# A nanobody against a YbeY-family metalloprotein

A phenylalanine sits beside a lysine on one helix of the target, a YbeY/UPF0054 family metalloprotein from Peronosporaceae, offering a binder an aromatic ring next to a positive charge. The site extends across neighbouring strands and loops. Nothing here was measured: every structure and every effect on binding came from computational prediction.

Target sequence, possibly a single domain: MVQVSKALAGTRAALSPRALLKLQAQVQAMVRCLNCPGGPWDVGVMLTTDDHVQKLNRKFRKKDKPTDTLSFPFHKVRAPGRFPRVKTKEERYLGDIYISPAYVRRQCEDPELEEVTTLEERLPVLMAHGLCHLMG

Starting nanobody: EVQLVESGGGLVQPGGSLRLSCTTSTSLSSIDLMGWYRQAPGKQRELVASIIDDDITMYADSMKGRFTISRDNARNTVFLEMNNLTTEDTAVYYCNARVIEGDDSIDQYWGQGTQVTVSS

Backbone model:
Amino acid sequence: MVQVSKALAGTRAALSPRALLKLQAQVQAMVRCLNCPGGPWDVGVMLTTDDHVQKLNRKFRKKDKPTDTLSFPFHKVRAPGRFPRVKTKEERYLGDIYISPAYVRRQCEDPELEEVTTLEERLPVLMAHGLCHLMG
Amino acid sequence: EVQLVESGGGLVQPGGSLRLSCTTSTSLSSIDLMGWYRQAPGKQRELVASIIDDDITMYADSMKGRFTISRDNARNTVFLEMNNLTTEDTAVYYCNARVIEGDDSIDQYWGQGTQVTVSS
Repeated sequence: MVQVSKALAGTRAALSPRALLKLQAQVQAMVRCLNCPGGPWDVGVMLTTDDHVQKLNRKFRKKDKPTDTLSFPFHKVRAPGRFPRVKTKEERYLGDIYISPAYVRRQCEDPELEEVTTLEERLPVLMAHGLCHLMG
Repeated sequence: EVQLVESGGGLVQPGGSLRLSCTTSTSLSSIDLMGWYRQAPGKQRELVASIIDDDITMYADSMKGRFTISRDNARNTVFLEMNNLTTEDTAVYYCNARVIEGDDSIDQYWGQGTQVTVSS
């Protein structure tokens, strides 16, 4: 599920409702393509502020700077690309991906980049990378 | 090893309030992040709120500012105060703890959950 933090929702960095629905559909399609055993798996995606991502990055990675994404697996990864064995459907959860749309927008607007990209084009790519990280 | 026990769930009328509690088996000062999640039948698990230390809180916007997370370090307890409840808030609510173990390892612990039912 794609969620928005309260702090982000009140800012210009927030996505439109239409963009959020599209992103939700894209994330669901990506998870389905992973061919998950036992039925559909879920992932949490939190769109949030630079400040929130920086605090998480400092606390859990000991890096006091913002970043575009952070991933937290729900299960301990034992082998890259392998789904963990779970007992219940409620445990079919990959983990959480935190993304700063403000950070990503600045990447899109970098004048050193010759390629024209939008926030809506980059977010699915970052989510795919985040999903790979949740898998190991 | 951290054990988490949720309590305070139950049946409530629409517009009502509940206060959920999560008691930890270790000192809260040894836990790096506490959070509340919920999952309704047939729906995806979603983050409700989280807290780092006593002052760094995050809330999902979808809760419409109706929920408050807080800590009581003396009682090793994290709370979720829920106000103006609707039937859409009917779910099992889970407490989560994240603890840094070693250099790059993060352990997560989950409670068994507490049922919140908002009757229409």

Numbering runs sequentially along each chain and follows no antibody scheme. A script chose the mutations, always in the nanobody, and each design was compared with the working design, the best up to that point.

## The helix and the central strands

The first design put tyrosine in place of Asp32, serine in place of Met58, valine in place of Arg98 and glutamate in place of Asp107. The charged originals had formed salt bridges with the target's Lys59, Asp96 and Lys76, respectively, while Met58 lay against its Ser5, Met46 and His52. Predicted affinity fell sharply, and no reliable pose emerged. Removing charge partners for both Lys59 and Asp96 may have been costly.

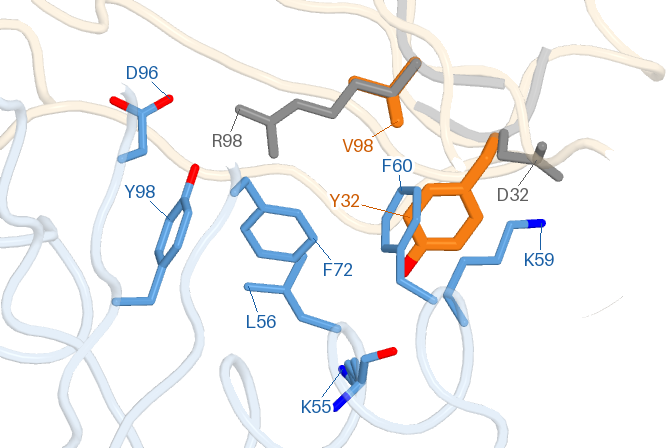
Tyrosine at 32 and valine at 98, overlaid on the earlier pose near target Lys59, Phe60 and Asp96, with old side chains gray, new ones orange and target residues blue. The close-ups each come from a single predicted structure, whose polar contacts are dashed; a bond that most other predictions lack is treated as absent in the text.

Next, CDR3 received lysine in place of Arg98, threonine in place of Ser105, phenylalanine in place of Ile106 and arginine in place of Gln108. Besides the Arg98 salt bridge, Ile106 had touched the target's Phe60 and Phe72, and Gln108 had hydrogen-bonded to its Pro73 backbone; Ser105 had no lasting partner. The modelled interface improved, and this became the working design. Lys98 kept the bridge, Phe106 met the same two rings, Arg108 lay against target Phe74, and Thr105 stayed free. Added contact with aromatic rings may explain the gain, though no mutation was isolated.

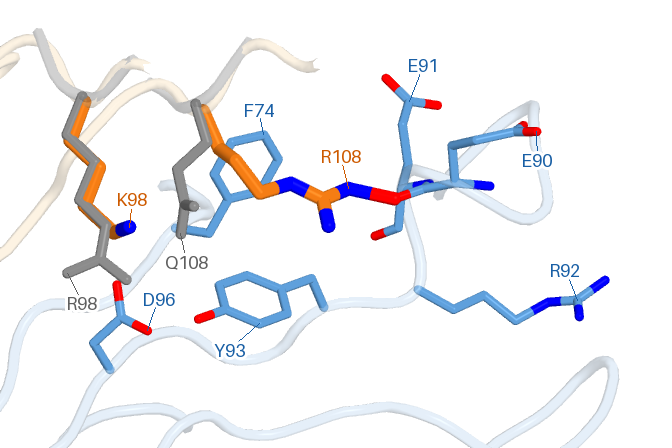
Arginine at 108 and lysine at 98 near target Phe74 and Asp96, with the old binder overlaid on the new pose.

Tryptophan was then tried in place of Ile52, a CDR2 residue resting on the target's Leu56 and Lys59. The result was a large predicted loss, with no dependable pose. The indole was probably too bulky for the space against the helix.

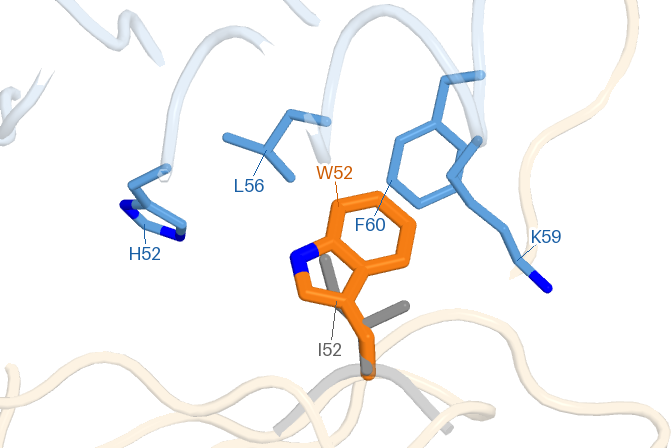
Tryptophan at 52, overlaid on the earlier pose beside target Leu56, Lys59 and Phe60.

Another design combined glutamate in place of Asp53, methionine in place of Tyr59 and valine in place of Asp103. Asp53 had paired with the target's Lys59, Tyr59 had made a backbone hydrogen bond with its Lys6, and Asp103 had no steady contact. This was far inferior by the score and could not be placed with confidence. Glutamate preserves charge, but its longer reach may have suited the salt bridge poorly.

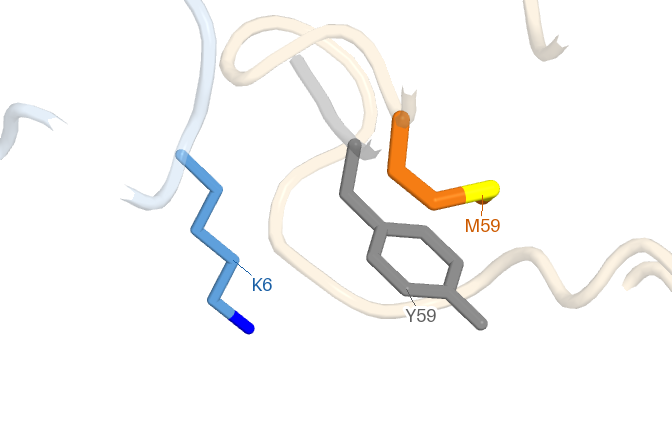
Methionine at 59 beside the target's Lys6.

Leucine in place of Ile56 came with tyrosine in place of Asp103, asparagine in place of Asp104 and threonine in place of Phe106. Ile56 had leaned on the target's Lys55, Asp104 had bridged to its Arg61, and Phe106 had touched its Phe60 and Phe72; Asp103 was free. The modelled interface deteriorated badly, leaving the pose uncertain. Giving up both a charge pair and an aromatic ring was a plausible cause.

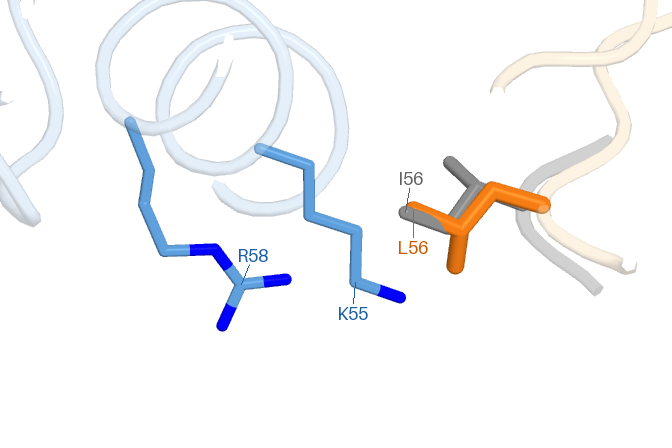
Leucine at 56, overlaid on the earlier pose near target Lys55 and Arg58.

## CDR1 and the edges of the site

In CDR1, glutamate in place of Asp32 lengthened a side chain that lay against the target's Phe60. This single mutation was expected to hurt greatly, and it yielded no trustworthy pose. Since the charge was unchanged, size or the local shape of the loop probably mattered.

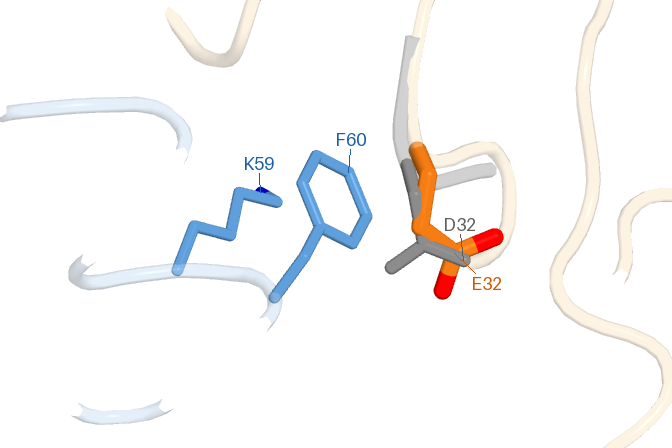
Glutamate at 32 near the target's Lys59 and Phe60.

The following design had phenylalanine in place of Tyr59, leucine in place of Ile100 and tryptophan in place of Asp107. Tyr59 had bonded to the target's Lys6 backbone and Ile100 had touched its Phe60, while Asp107 by now lacked a regular partner. Predicted affinity dropped steeply. Yet Phe59 kept the bond and added packing on Lys6, Leu100 still met Phe60, and Trp107 grazed target Phe74. Elsewhere, the nanobody's Glu101 reached target Lys76 and its Asp61 left target Ala9. These modest changes did not explain the loss.

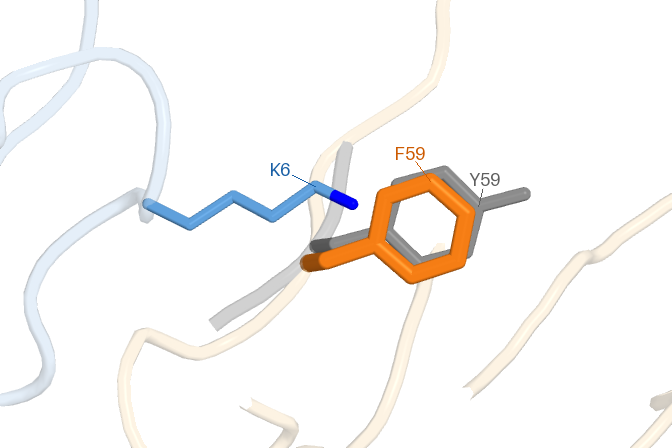
Phenylalanine at 59 beside the target's Lys6.

Tryptophan in place of Ile52 returned, now with arginine in place of Lys98 and valine in place of Asp104. The originals had contacted the target's Leu56 and Lys59, its Asp96, and its Arg61, respectively. The design was much inferior by the score and had no convincing pose. Tryptophan alone had done as much, so the other mutations could not be judged.

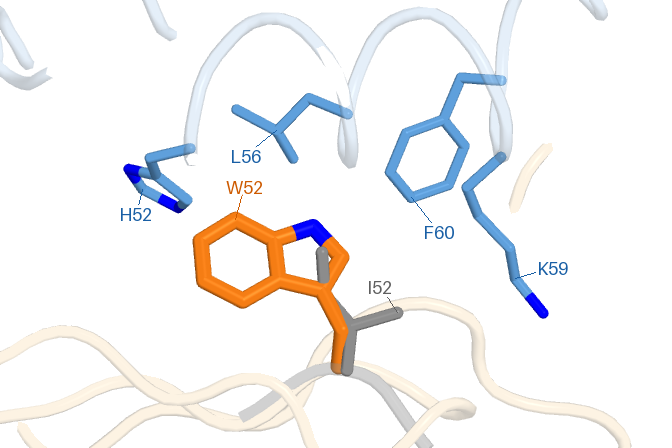
Tryptophan at 52, overlaid on the earlier pose near target His52, Leu56 and Lys59.

Arginine in place of Lys98 was also combined with glutamate in place of Tyr59, lysine in place of Thr105 and threonine in place of Asp107. Only Lys98 and Tyr59 had held steady contacts, with the target's Asp96 and Lys6. A heavy predicted loss followed, and the pose was unresolved. Arginine had bridged to Asp96 in the starting nanobody, so suspicion fell more on the other mutations, including removal of the tyrosine ring.

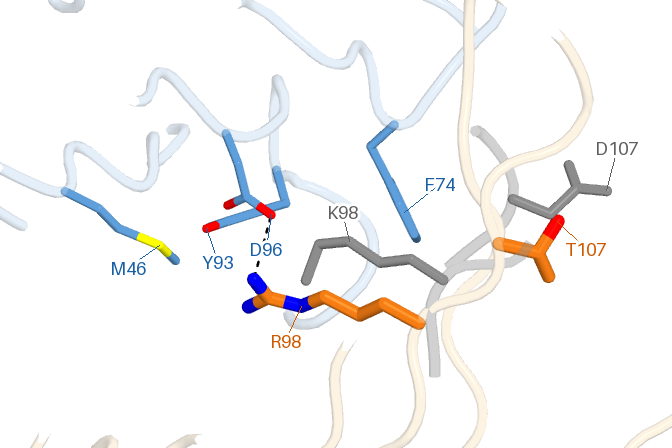
Arginine at 98 and threonine at 107 near target Phe74, Tyr93 and Asp96.

Alanine in place of Leu33 trimmed a side chain that packed against the target's Phe60. The modelled interface deteriorated markedly. Ala33 still touched the ring, but a methyl group presumably covered much less of it than leucine had.

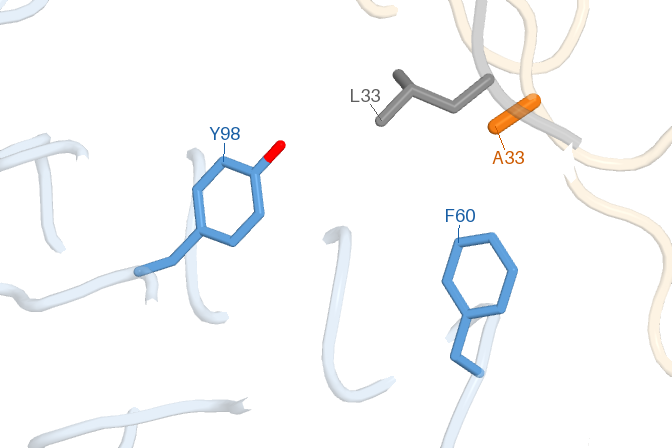
Alanine at 33 near the target's Phe60 and Tyr98.

Phenylalanine in place of Leu33 enlarged that same Phe60 neighbour, alongside tyrosine in place of the free Asp103 and asparagine in place of Asp104, the partner of target Arg61. Together they were expected to hurt severely, and no pose was credible. Crowding at Phe60 or the lost charge pair could have been responsible.

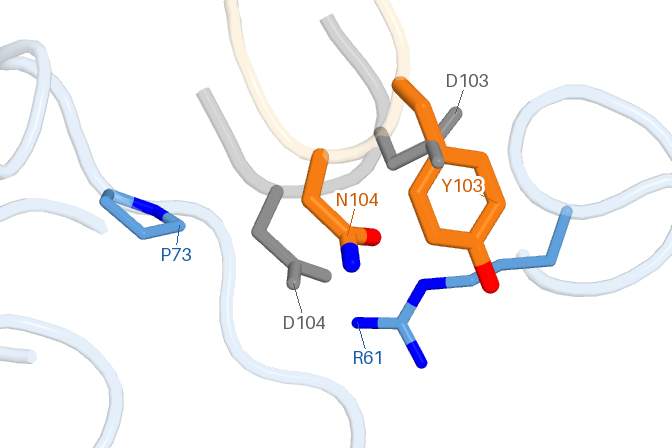
Asparagine at 104 and tyrosine at 103, overlaid on the earlier pose near target Arg61 and Pro73.

## CDR3 and the target's aromatic residues

Glycine in place of Asp103 removed a side chain with no persistent target contact. Predicted affinity was essentially unchanged, and the working design stayed as it was. Glycine found no partner either, suggesting that this side chain contributed little.

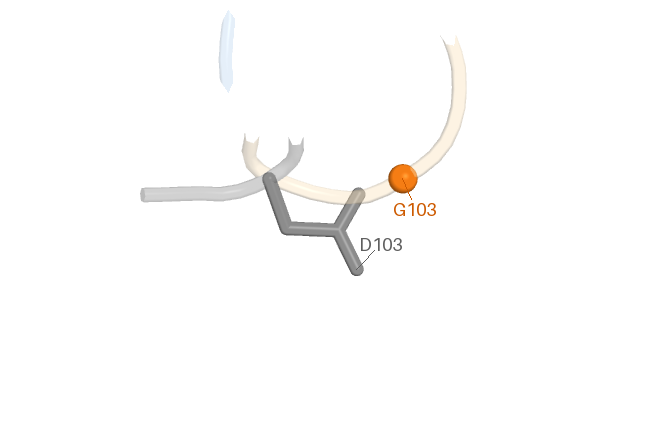
Glycine at 103, with no target residue close enough to be drawn.

Phenylalanine was next put in place of Arg108, which had rested on the target's Phe74. Predicted affinity rose, and the mutation entered the working design. Phe108 touched both Phe74 and target His75, while the nanobody's Lys98 also came against Phe74. Fuller packing around this aromatic loop was the likely benefit.

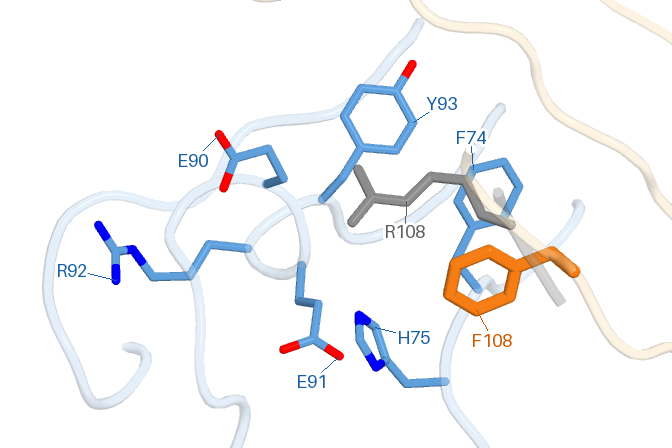
Phenylalanine at 108 near the target's Phe74, His75 and Tyr93.

That design then received glutamate in place of Asp53, tryptophan in place of Ile100 and threonine in place of Phe108. The old residues had engaged the target's Lys59, its Phe60, and its Phe74 and His75, respectively. The combination proved far inferior by the score, without a reliable pose. Threonine probably covered Phe74 poorly, although either larger side chain might also have clashed.

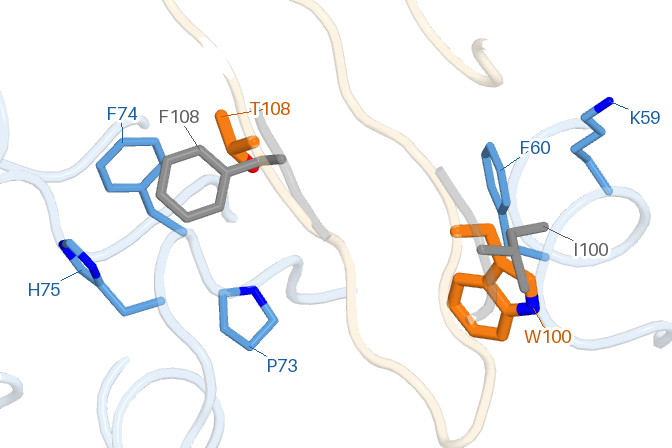
Threonine at 108 and tryptophan at 100 near target Phe60, Phe74 and His75.

## CDR2 and its neighbouring loops

One design carried asparagine in place of Leu33, asparagine in place of Asp53, tryptophan in place of Ile56 and phenylalanine in place of Tyr59. These positions had contacted the target's Phe60, Lys59, Lys55 and Lys6, in that order. Predicted affinity plunged, and no pose could be trusted. A polar group beside Phe60 and a neutral partner for Lys59 both plausibly weakened the hold on the helix.

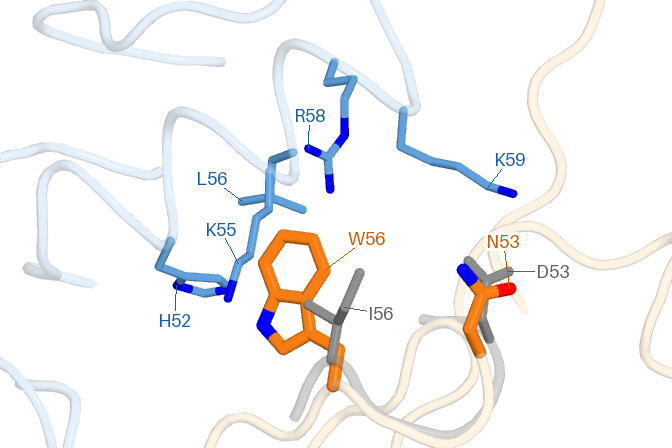
Tryptophan at 56 and asparagine at 53, overlaid on the earlier pose near target Lys55 and Lys59.

Glutamate in place of Met58 was joined by phenylalanine in place of Ile100 and arginine in place of Phe108. Met58 had packed against the target's Ser5, Met46 and His52, Ile100 against its Phe60, and Phe108 against its Phe74 and His75. The outcome was a predicted gain, and all three were carried forward.

Glu58 hydrogen-bonded to the target's Ser5, Thr48 and His52 while still packing on Met46 and His52. Phe100 spanned target Phe60 and Phe72, and Arg108 lay on target Phe74 and Tyr93 and bonded to the Glu90 backbone. The pose shifted: the nanobody's Ile52 reached Phe60 and its Thr105 reached Pro73 and Phe74, while Asp32 left Lys59 and Leu33 left Phe60. New hydrogen bonds and wider aromatic packing may have outweighed those losses, but the mutations could not be credited separately.

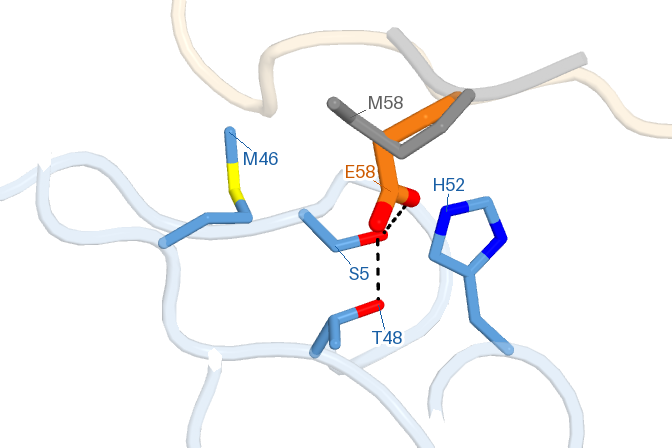
Glutamate at 58 among the target's Ser5, Met46, Thr48 and His52.

Serine in place of Ile52 was then tested with glycine in place of Asp53, aspartate in place of Lys98 and serine in place of Thr105. Ile52 had touched the target's Lys59 and Phe60, Asp53 and Lys98 had bridged to its Lys59 and Asp96, and Thr105 had lain along its Pro73, Phe74 and Lys76. The modelled interface deteriorated drastically, with no secure pose. Packing was probably lost along with the salt bridges, and Asp98 would be expected to repel Asp96.

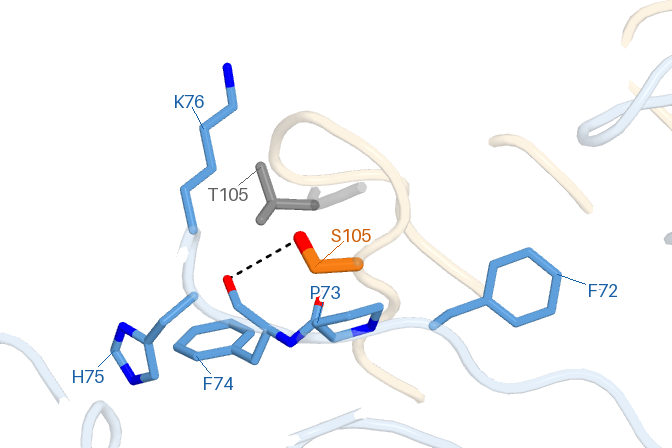
Serine at 105 near the target's Pro73, Phe74 and Lys76.

## What the target asks of a binder

The best design overall carried the mutations to Glu58, Lys98, Phe100, Thr105, Phe106 and Arg108. It was far superior to the start by the score, and its interface was predicted with confidence.

Final nanobody: EVQLVESGGGLVQPGGSLRLSCTTSTSLSSIDLMGWYRQAPGKQRELVASIIDDDITEYADSMKGRFTISRDNARNTVFLEMNNLTTEDTAVYYCNAKVFEGDDTFDRYWGQGTQVTVSS

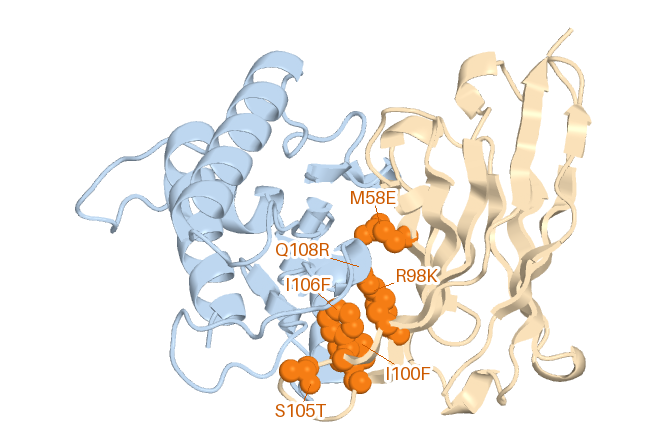
The whole final complex, with the target pale blue, the nanobody pale orange and side chains that differ from the start as orange spheres.

The predictions favored broad side chains over the target's Phe60, Phe72 and Phe74: phenylalanine at nanobody positions 100 and 106, and arginine or phenylalanine at 108. They also favored designs with Asp53 opposite target Lys59, a positive residue at 98 opposite target Asp96, and Glu58 among target Ser5, Thr48 and His52. Most of these preferences came from combined mutations and remained tentative. The nanobody's Leu47, Tyr59 and Asp61 supplied backbone hydrogen bonds to the target's N-terminal segment, and its Arg45 paired with target Glu90.

Near the helix, the predictions favored keeping Asp32, Leu33 and Ile52. The clearest changes to avoid were glutamate at 32, alanine at 33 and tryptophan at 52, each of which caused a large predicted loss on its own.